The starting design was a helical minibinder of 65 residues, modelled against molybdopterin-guanine dinucleotide biosynthesis protein B from Marinilabiliaceae.

Target sequence: MNYYPNILLIAGNGRNVGKTTLACRVIAQLAKTTEVYAVKISSHFHVLDKEADILMETSDCCIVNETLDSSKDSSRMLKAGATTVFYVQCKNEHLPVMFEQLRQLLPMDKPLIIESGGLYNILEPSIFYYIRGKDTSKEKLVREGRSRINVTPDEAAGLDIEKIAFINGGITKTKQS

Starting binder sequence: SDEEARERLEAAKAFFRLFLEHSRDGGDEELERFRRELAGAKDIEEVQEIYRRFLEFRRERRRAR

Folding the sequences together gives this model.
């Protein structure tokens, strides 16, 4: 499993636990100093807007180039300052191949912020925030990783994101402000 | 290694070609320019720059519709 110093991963054990909001806070912070890229990945296939900018679609995966005129959660990442946002719908068994291919098109010397429940077993990010809501009935089998930081939704909202920086090709937390 | 870099380049080109093939503007002169530029790209950084311009091109086409 490869380590990616430029990747920050966000996942959680349910809907509406604050994943996209945390991602947007991280994006806004990093975008102060550099271009920021983001990907939101779902294993569920939802009906897409008729006006969605679909870059690729197969029976197993769909990749959308997000736009500012969308009210979808992933468009919030563009509004937060990301240079490019992909919204991806992909079956979990095909996700490793799709992500490796997509990653090749993105610069490795820029931060990549990913909201995904499916990537935690196939890559090691620099930082991995796992948001655990009160309802644990949907708890996923999430690999314990050295970078994984478990937080409640309230803790996630209070994270000191201003200490996150992109230095020498890596996302890191500074100790001093 | 040189071989690993070449393999990554070819994989990136192959994946980008899927995006170009999915484009609904068949026969579009600008899409043909992207295809030619991609074929001539010598490293991954060139592929990524072509890709950035391609995404910008798509955004411009959507605004014109």

Helices 1 and 3 of the binder lay across a hydrophobic patch formed by the target's strand residues L55, M56, I63 and F86 and helix residues L102 and L105. Helix 1 contributed F15, L18, F19 and H22, and helix 3 contributed Y51 and the binder's own L55. Polar contacts flanked the patch. On one side, binder R8 hydrogen-bonded to target Q104, and binder Q48 to the backbone of target Q104 and L106. On the other, binder R58 and R62 met the acidic target loop carrying E51 and D53.

All structures and changes in binding described here came from computation, not experiment. Each mutant was made from, and compared with, the parent sequence, meaning the best binder up to that point.

## Mutant 1: R58K

R58K was predicted to stabilize the complex. The arginine in helix 3 had formed a salt bridge with target D53, rested against target L55 and hydrogen-bonded to the backbone of target I54. Lysine kept the first two interactions but lost the hydrogen bond, and the L55 side chains of binder and target parted. These contacts did not explain the gain, although they showed that lysine could supply the charge pairing. R58K was carried forward.

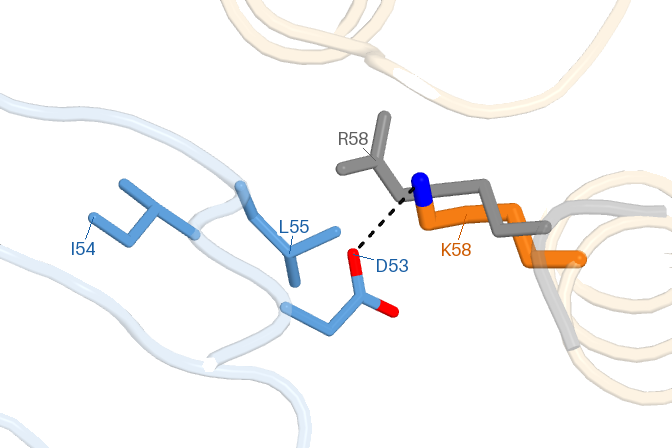
R58K, with the old side chain in gray, the new one in orange, and target D53, I54 and L55 in blue. Only one of the repeated predictions is pictured each time, with dashes for its possible hydrogen bonds; only those that persist from model to model count as bonds in the text.

## Mutant 2: L18M

With L18M, predicted affinity was essentially unchanged. Leucine and methionine both lay against target M56 from helix 1, and binder L55 regained its contact with target L55. The two similarly sized hydrophobic side chains appeared interchangeable here, and the parent sequence was retained.

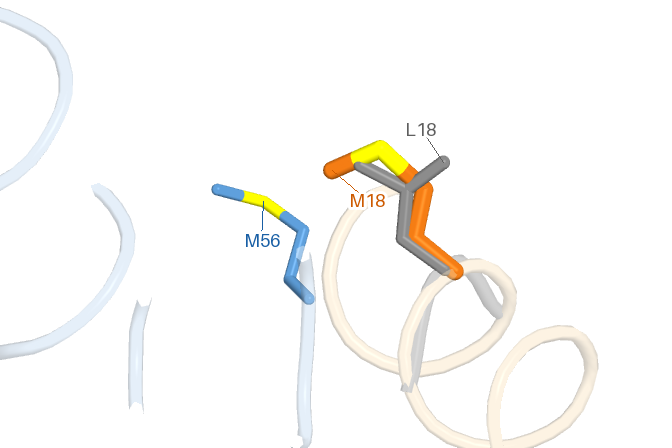
L18M beside target M56.

## Mutant 3: A12K+L18S+F54L

A12K+L18S+F54L scored far below the parent sequence and could not be placed reliably on the target. Binder L18 had covered target M56, whereas binder A12 had only grazed target Q104 and L105, and binder F54 target L55. Serine may have removed useful hydrophobic surface, or the other mutations may have disturbed the helical bundle, but their effects could not be separated.

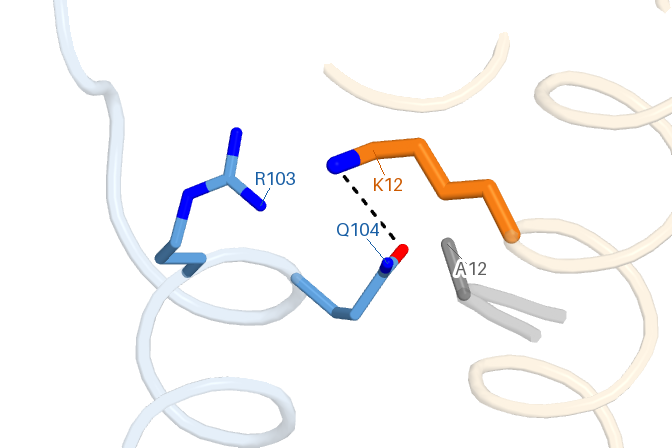
A12K near target R103 and Q104.

## Mutant 4: E21D

E21D scored about level with the parent sequence and was not kept. Neither acid made a persistent contact with the target from this helix 1 position, so shortening the side chain while preserving its charge probably left the interface undisturbed.

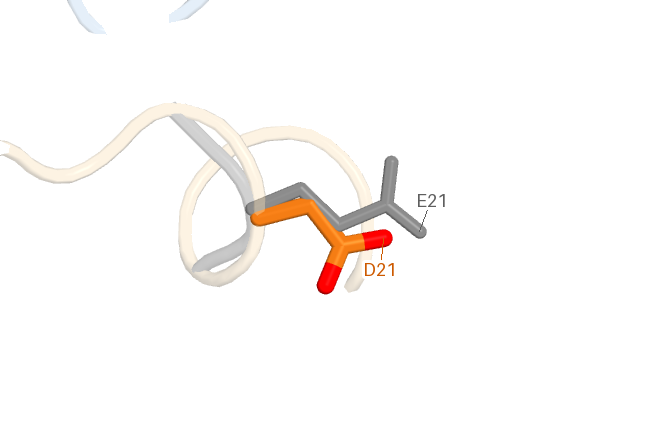
E21D, with no target residue near enough to be drawn.

## Mutant 5: R8Q+F16L+F19V

Predicted affinity decreased sharply for R8Q+F16L+F19V, and its binding mode was uncertain. In the parent sequence, R8 had hydrogen-bonded to target Q104, F16 had brushed target L105, and F19 had nestled among target L55, M56, I63 and L105. Valine is probably too short to span that hydrophobic surface, which made F19V a plausible cause, though it was not tested alone.

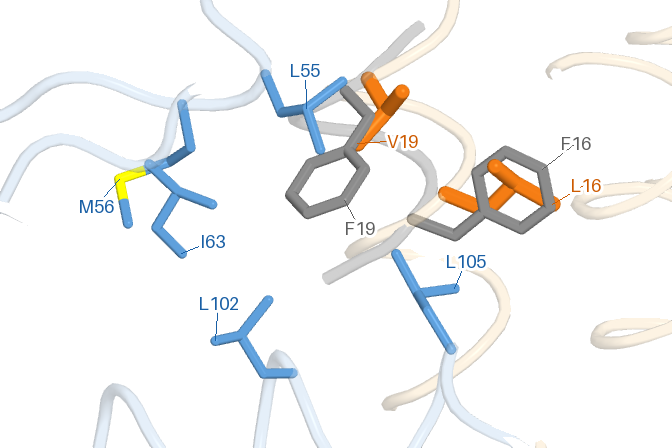
F19V and F16L with target L55, M56, I63, L102 and L105.

## Mutant 6: F15Y+F16M+F19L

F15Y+F16M+F19L was predicted to destabilize the complex greatly, and no dependable pose emerged. Binder F16 had been peripheral, but F15 had sat against target M56, I63, Q101, L102 and L105, sharing the patch with binder F19. Tyrosine would bring a hydroxyl into largely nonpolar surroundings, and leucine would cover less surface than a ring. Either might have contributed, conservative as both look in a sequence.

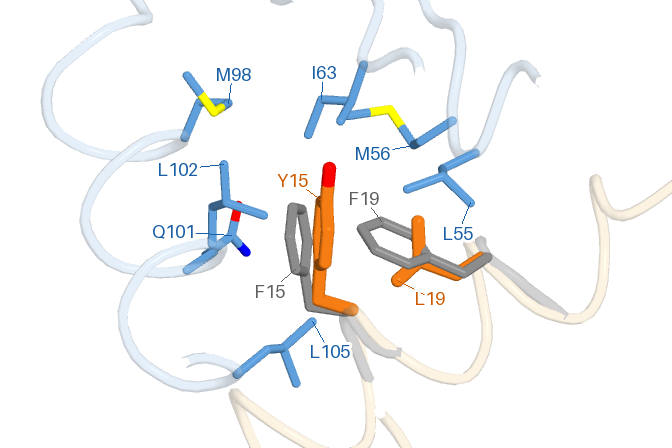
F15Y and F19L, superimposed on the pose of the parent sequence, with target L55, M56, I63, L102 and L105.

## Mutant 7: Q48W+K58N+R59T

Q48W+K58N+R59T, all in helix 3, scored below the parent sequence. Tryptophan added packing against target L106 and P107 and kept the hydrogen bond to the Q104 backbone, but lost glutamine's bond to the L106 backbone. Binder N58 replaced the salt bridge to target D53 with a hydrogen bond and no longer reached target L55, while binder position 59 remained marginal. The added surface apparently failed to offset these losses.

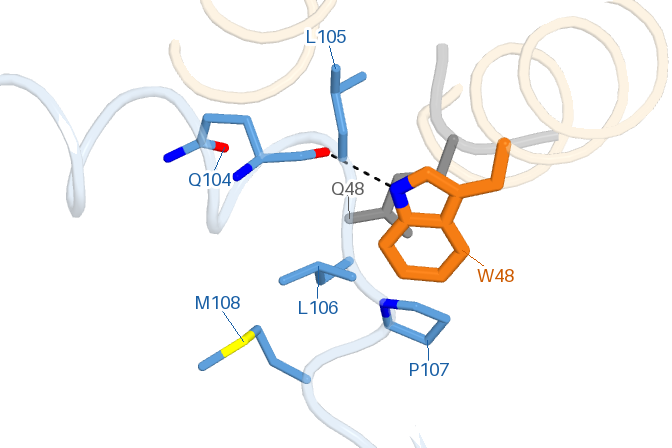
Q48W beside target Q104, L105, L106 and P107.

## Mutant 8: R62K

R62K decreased predicted affinity. Near the end of helix 3, arginine had hydrogen-bonded to the backbone of target E51 while lying against target D53 and pairing with its charge. Lysine instead formed a salt bridge with target E51 and touched target T67. Positive charge alone therefore seemed insufficient, perhaps because the broad guanidinium group can engage a backbone and a carboxylate together. The exchange that had helped at position 58 was rejected here.

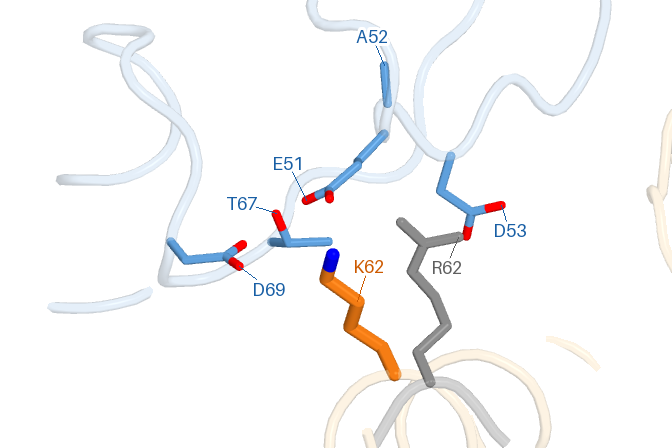
R62K with target E51, D53 and T67.

## Mutant 9: F15Y+F19N+R62M

A large decrease in predicted affinity followed F15Y+F19N+R62M, leaving no trustworthy model of the new contacts. The helix 1 mutations put polar groups where phenylalanines had covered target M56, I63 and L105, and methionine could not reproduce arginine's salt bridge to target D53. With both the hydrophobic centre and the charged edge altered, no single mutation could be blamed.

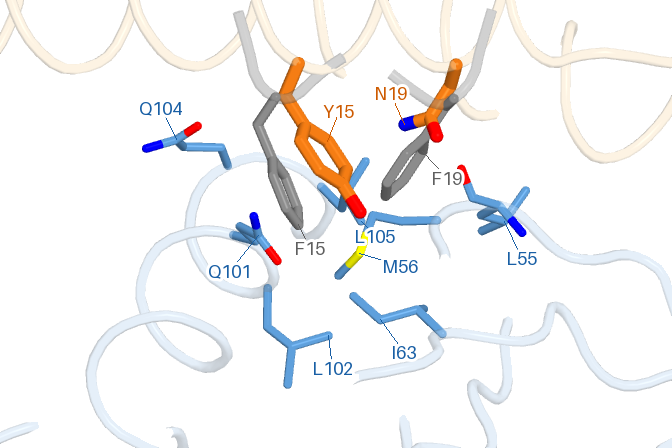
F15Y and F19N facing target L55, M56, I63, L102 and L105.

## Mutant 10: F15W

F15W was predicted to destabilize the complex. Tryptophan preserved phenylalanine's contacts with target M56, I63, Q101 and L102 and reached M98, but lost L105. The larger ring probably had to sit differently between the target's strands and helix, and the trade appeared unfavorable.

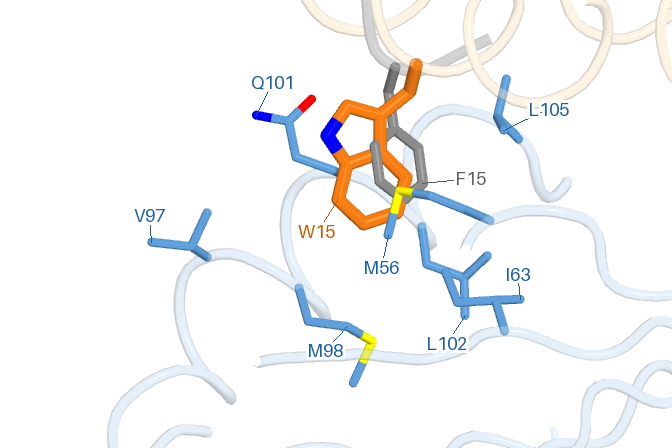
F15W among target M56, I63, M98, Q101, L102 and L105.

## Mutant 11: R8K+F16L+Q48M

R8K+F16L+Q48M scored far below the parent sequence, and its position on the target was unresolved. Binder R8 had engaged target Q104, binder F16 had lightly touched target L105, and binder Q48 had hydrogen-bonded to the backbone of target Q104 and L106. Methionine lacks the amide needed for those bonds. That offered one explanation, although the other mutations may have shared in the loss.

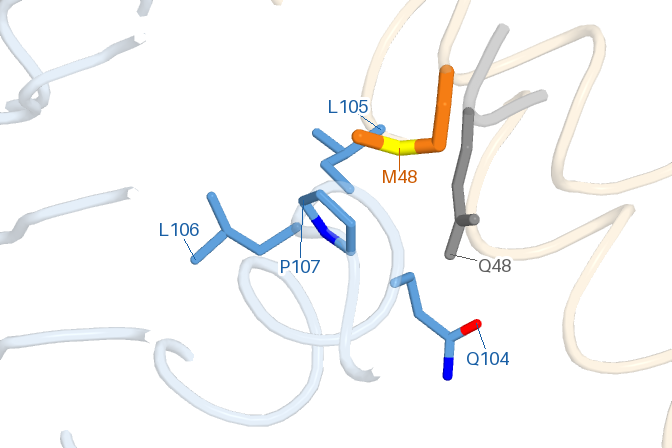
Q48M next to target Q104, L105, L106 and P107.

## Mutant 12: D25E+I44F+V47Y

For D25E+I44F+V47Y, predicted affinity decreased steeply, and no convincing arrangement of the complex was found. The loop mutation D25E preserved a negative charge that had been close to target D53. In helix 3, I44 and V47 had only skimmed target Q104 and L105, respectively. Aromatic rings there may have crowded the interface or the binder's own core, since a light contact need not imply spare room.

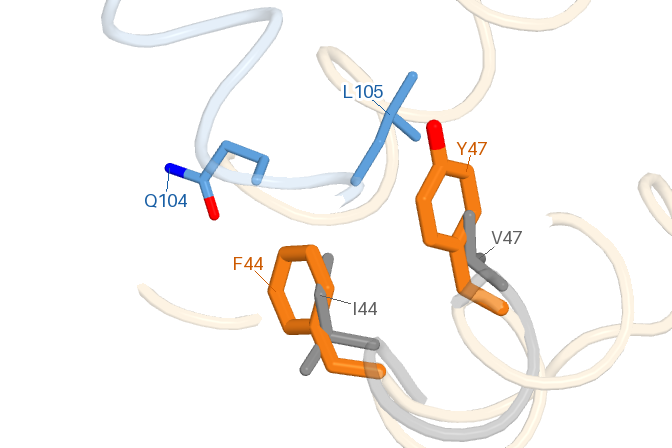
V47Y and I44F, overlaid on the pose of the parent sequence, near target Q104 and L105.

## Mutant 13: F19W

F19W was predicted to destabilize the complex severely. Tryptophan retained the contacts with target L55, M56, I63 and L105 and added F86 and L102, while binder F15 lost its hold on target L102. The bulkier ring may have overfilled the site and displaced its neighbour. Touching more of the target did not amount to a better fit.

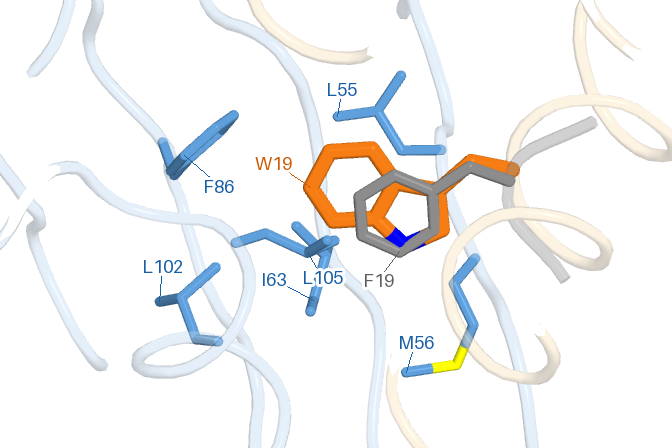
F19W among target L55, M56, I63, F86, L102 and L105.

## Mutant 14: R8Q+H22Q+Y51F

R8Q+H22Q+Y51F increased predicted affinity greatly. In helix 3, F51 kept tyrosine's contacts with target F86 and L105 and added L106. Binder Q22, like the histidine in the parent sequence, touched target M56 and hydrogen-bonded to the backbone of target E57, but it no longer met target L55. Binder Q8 gave up the hydrogen bond to target Q104. Elsewhere, binder L55 regained target L55, and binder L18 left target M56.

Removing the tyrosine hydroxyl may have suited the nonpolar patch, and removing arginine may have relieved repulsion from target R103. Neither effect was isolated, and all three mutations passed into the parent sequence.

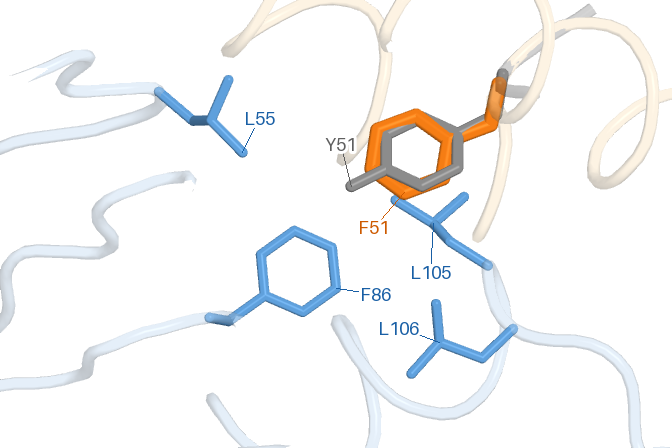
Y51F with target L55, F86, L105 and L106.

## Mutant 15: Q8R+F15E+L55A

Q8R+F15E+L55A scored far below the new parent sequence and gave no reliable pose. Q8R restored a positive charge that had earlier lain near target R103. F15E put a carboxylate where a ring had met the hydrophobic patch, and L55A truncated a side chain that had rested on target L55 and F86. Repulsion, charge burial and lost packing were all possible causes.

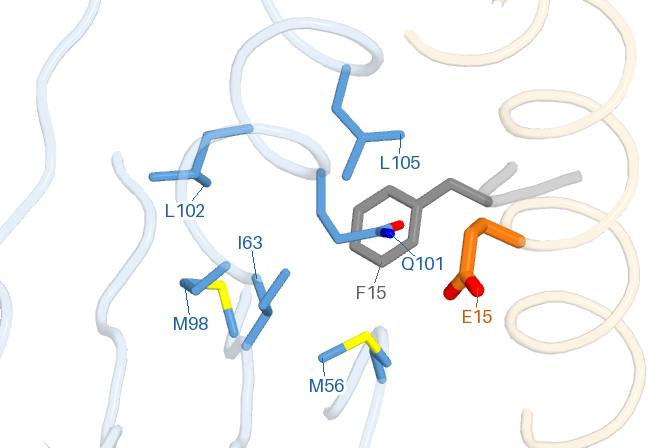
F15E facing target M56, I63, Q101, L102 and L105.

## Mutant 16: A11E

A11E made no appreciable difference to predicted affinity and was not adopted. Alanine and glutamate both made only glancing contact with target Q104. This helix 1 position probably lay far enough toward the rim for a charge to remain in water.

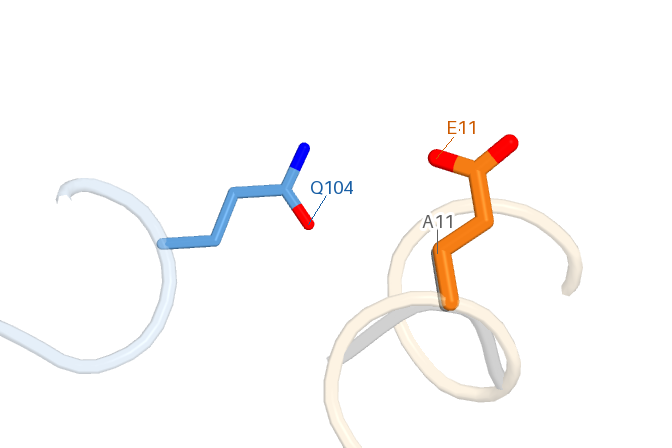
A11E near target Q104.

## Mutant 17: F15S+Q22S+D25H

F15S+Q22S+D25H scored on a par with the parent sequence. Binder S15 lost most of phenylalanine's packing, but still touched target Q101 and gained a hydrogen bond to Q104. Binder S22 preserved the contacts with target M56 and E57, and D25H removed a negative charge near target D53. Binder K58 and R59 gained hydrogen bonds to the target's I54 backbone and N65, respectively, while binder R62 lost its salt bridge.

New hydrogen bonds and reduced repulsion may have compensated for the missing ring, so F15 was not indispensable in this combination. The parent sequence stayed unchanged.

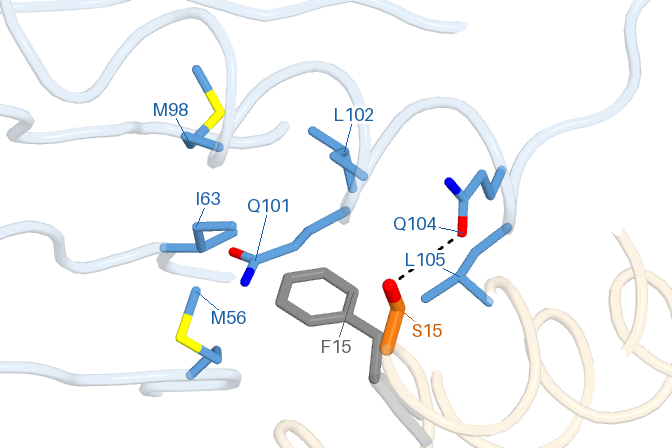
F15S with target M56, I63, Q101, Q104 and L105.

## Mutant 18: Q22E+D25Y+F51M

Predicted affinity held roughly steady with Q22E+D25Y+F51M, which was not carried forward. Binder E22 moved from target M56 to I54 and L55, losing the backbone hydrogen bond and bringing its charge near target E57. Binder M51 retained only target L105, and binder R62 lost target D53. On the other hand, D25Y removed a like charge near target D53, binder L55 shifted from target L55 to T84, and binder R59 hydrogen-bonded to the target's T83 backbone. Gains and losses may have cancelled.

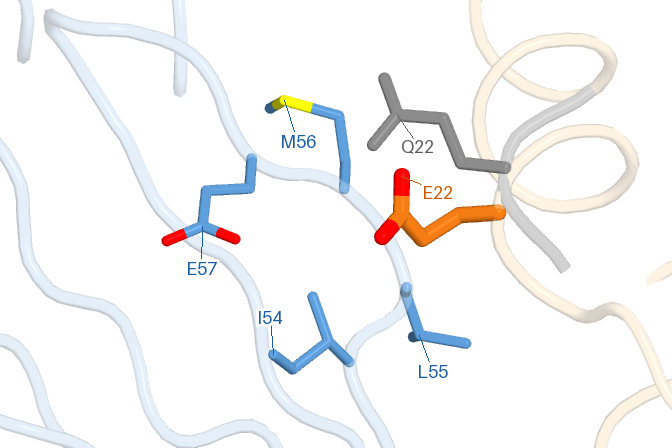
Q22E beside target I54, L55, M56 and E57.

## The final design and what the target favors

The best design was mutant 14, which carried R8Q+H22Q+Y51F+R58K and scored far above the starting design.

Final binder sequence: SDEEAREQLEAAKAFFRLFLEQSRDGGDEELERFRRELAGAKDIEEVQEIFRRFLEFKRERRRAR

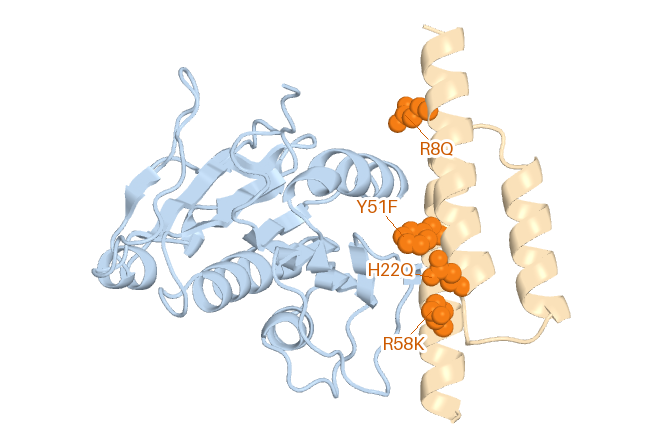
The whole final complex, with the target in pale blue, the binder in pale orange and the side chains that differ from the start as orange spheres.

The predictions favored a closely fitted hydrophobic centre. In the confidently modelled final interface, binder F15 and F19 covered target M56, I63 and L105, while binder F51 and L55 lay against target F86. Phenylalanine was preferred to tryptophan at positions 15 and 19. Every mutant that replaced F19 scored far lower, whereas serine at 15 and methionine at 51 were tolerated in particular combinations.

Around that centre, the predictions favored glutamine at binder position 48 for the backbone of target Q104 and L106, and lysine at 58 and arginine at 62 for the acidic loop containing target D53. Neutral glutamines at binder positions 8 and 22 were favored together with F51, though position 22 also accepted other polar residues in combination. The single mutations at binder positions 11, 18 and 21 mattered little. The models argued against enlarging the central rings or exchanging R62 for lysine and, less certainly, against burying a charge at 15, adding aromatic bulk at 44 and 47, or giving up the amide at 48.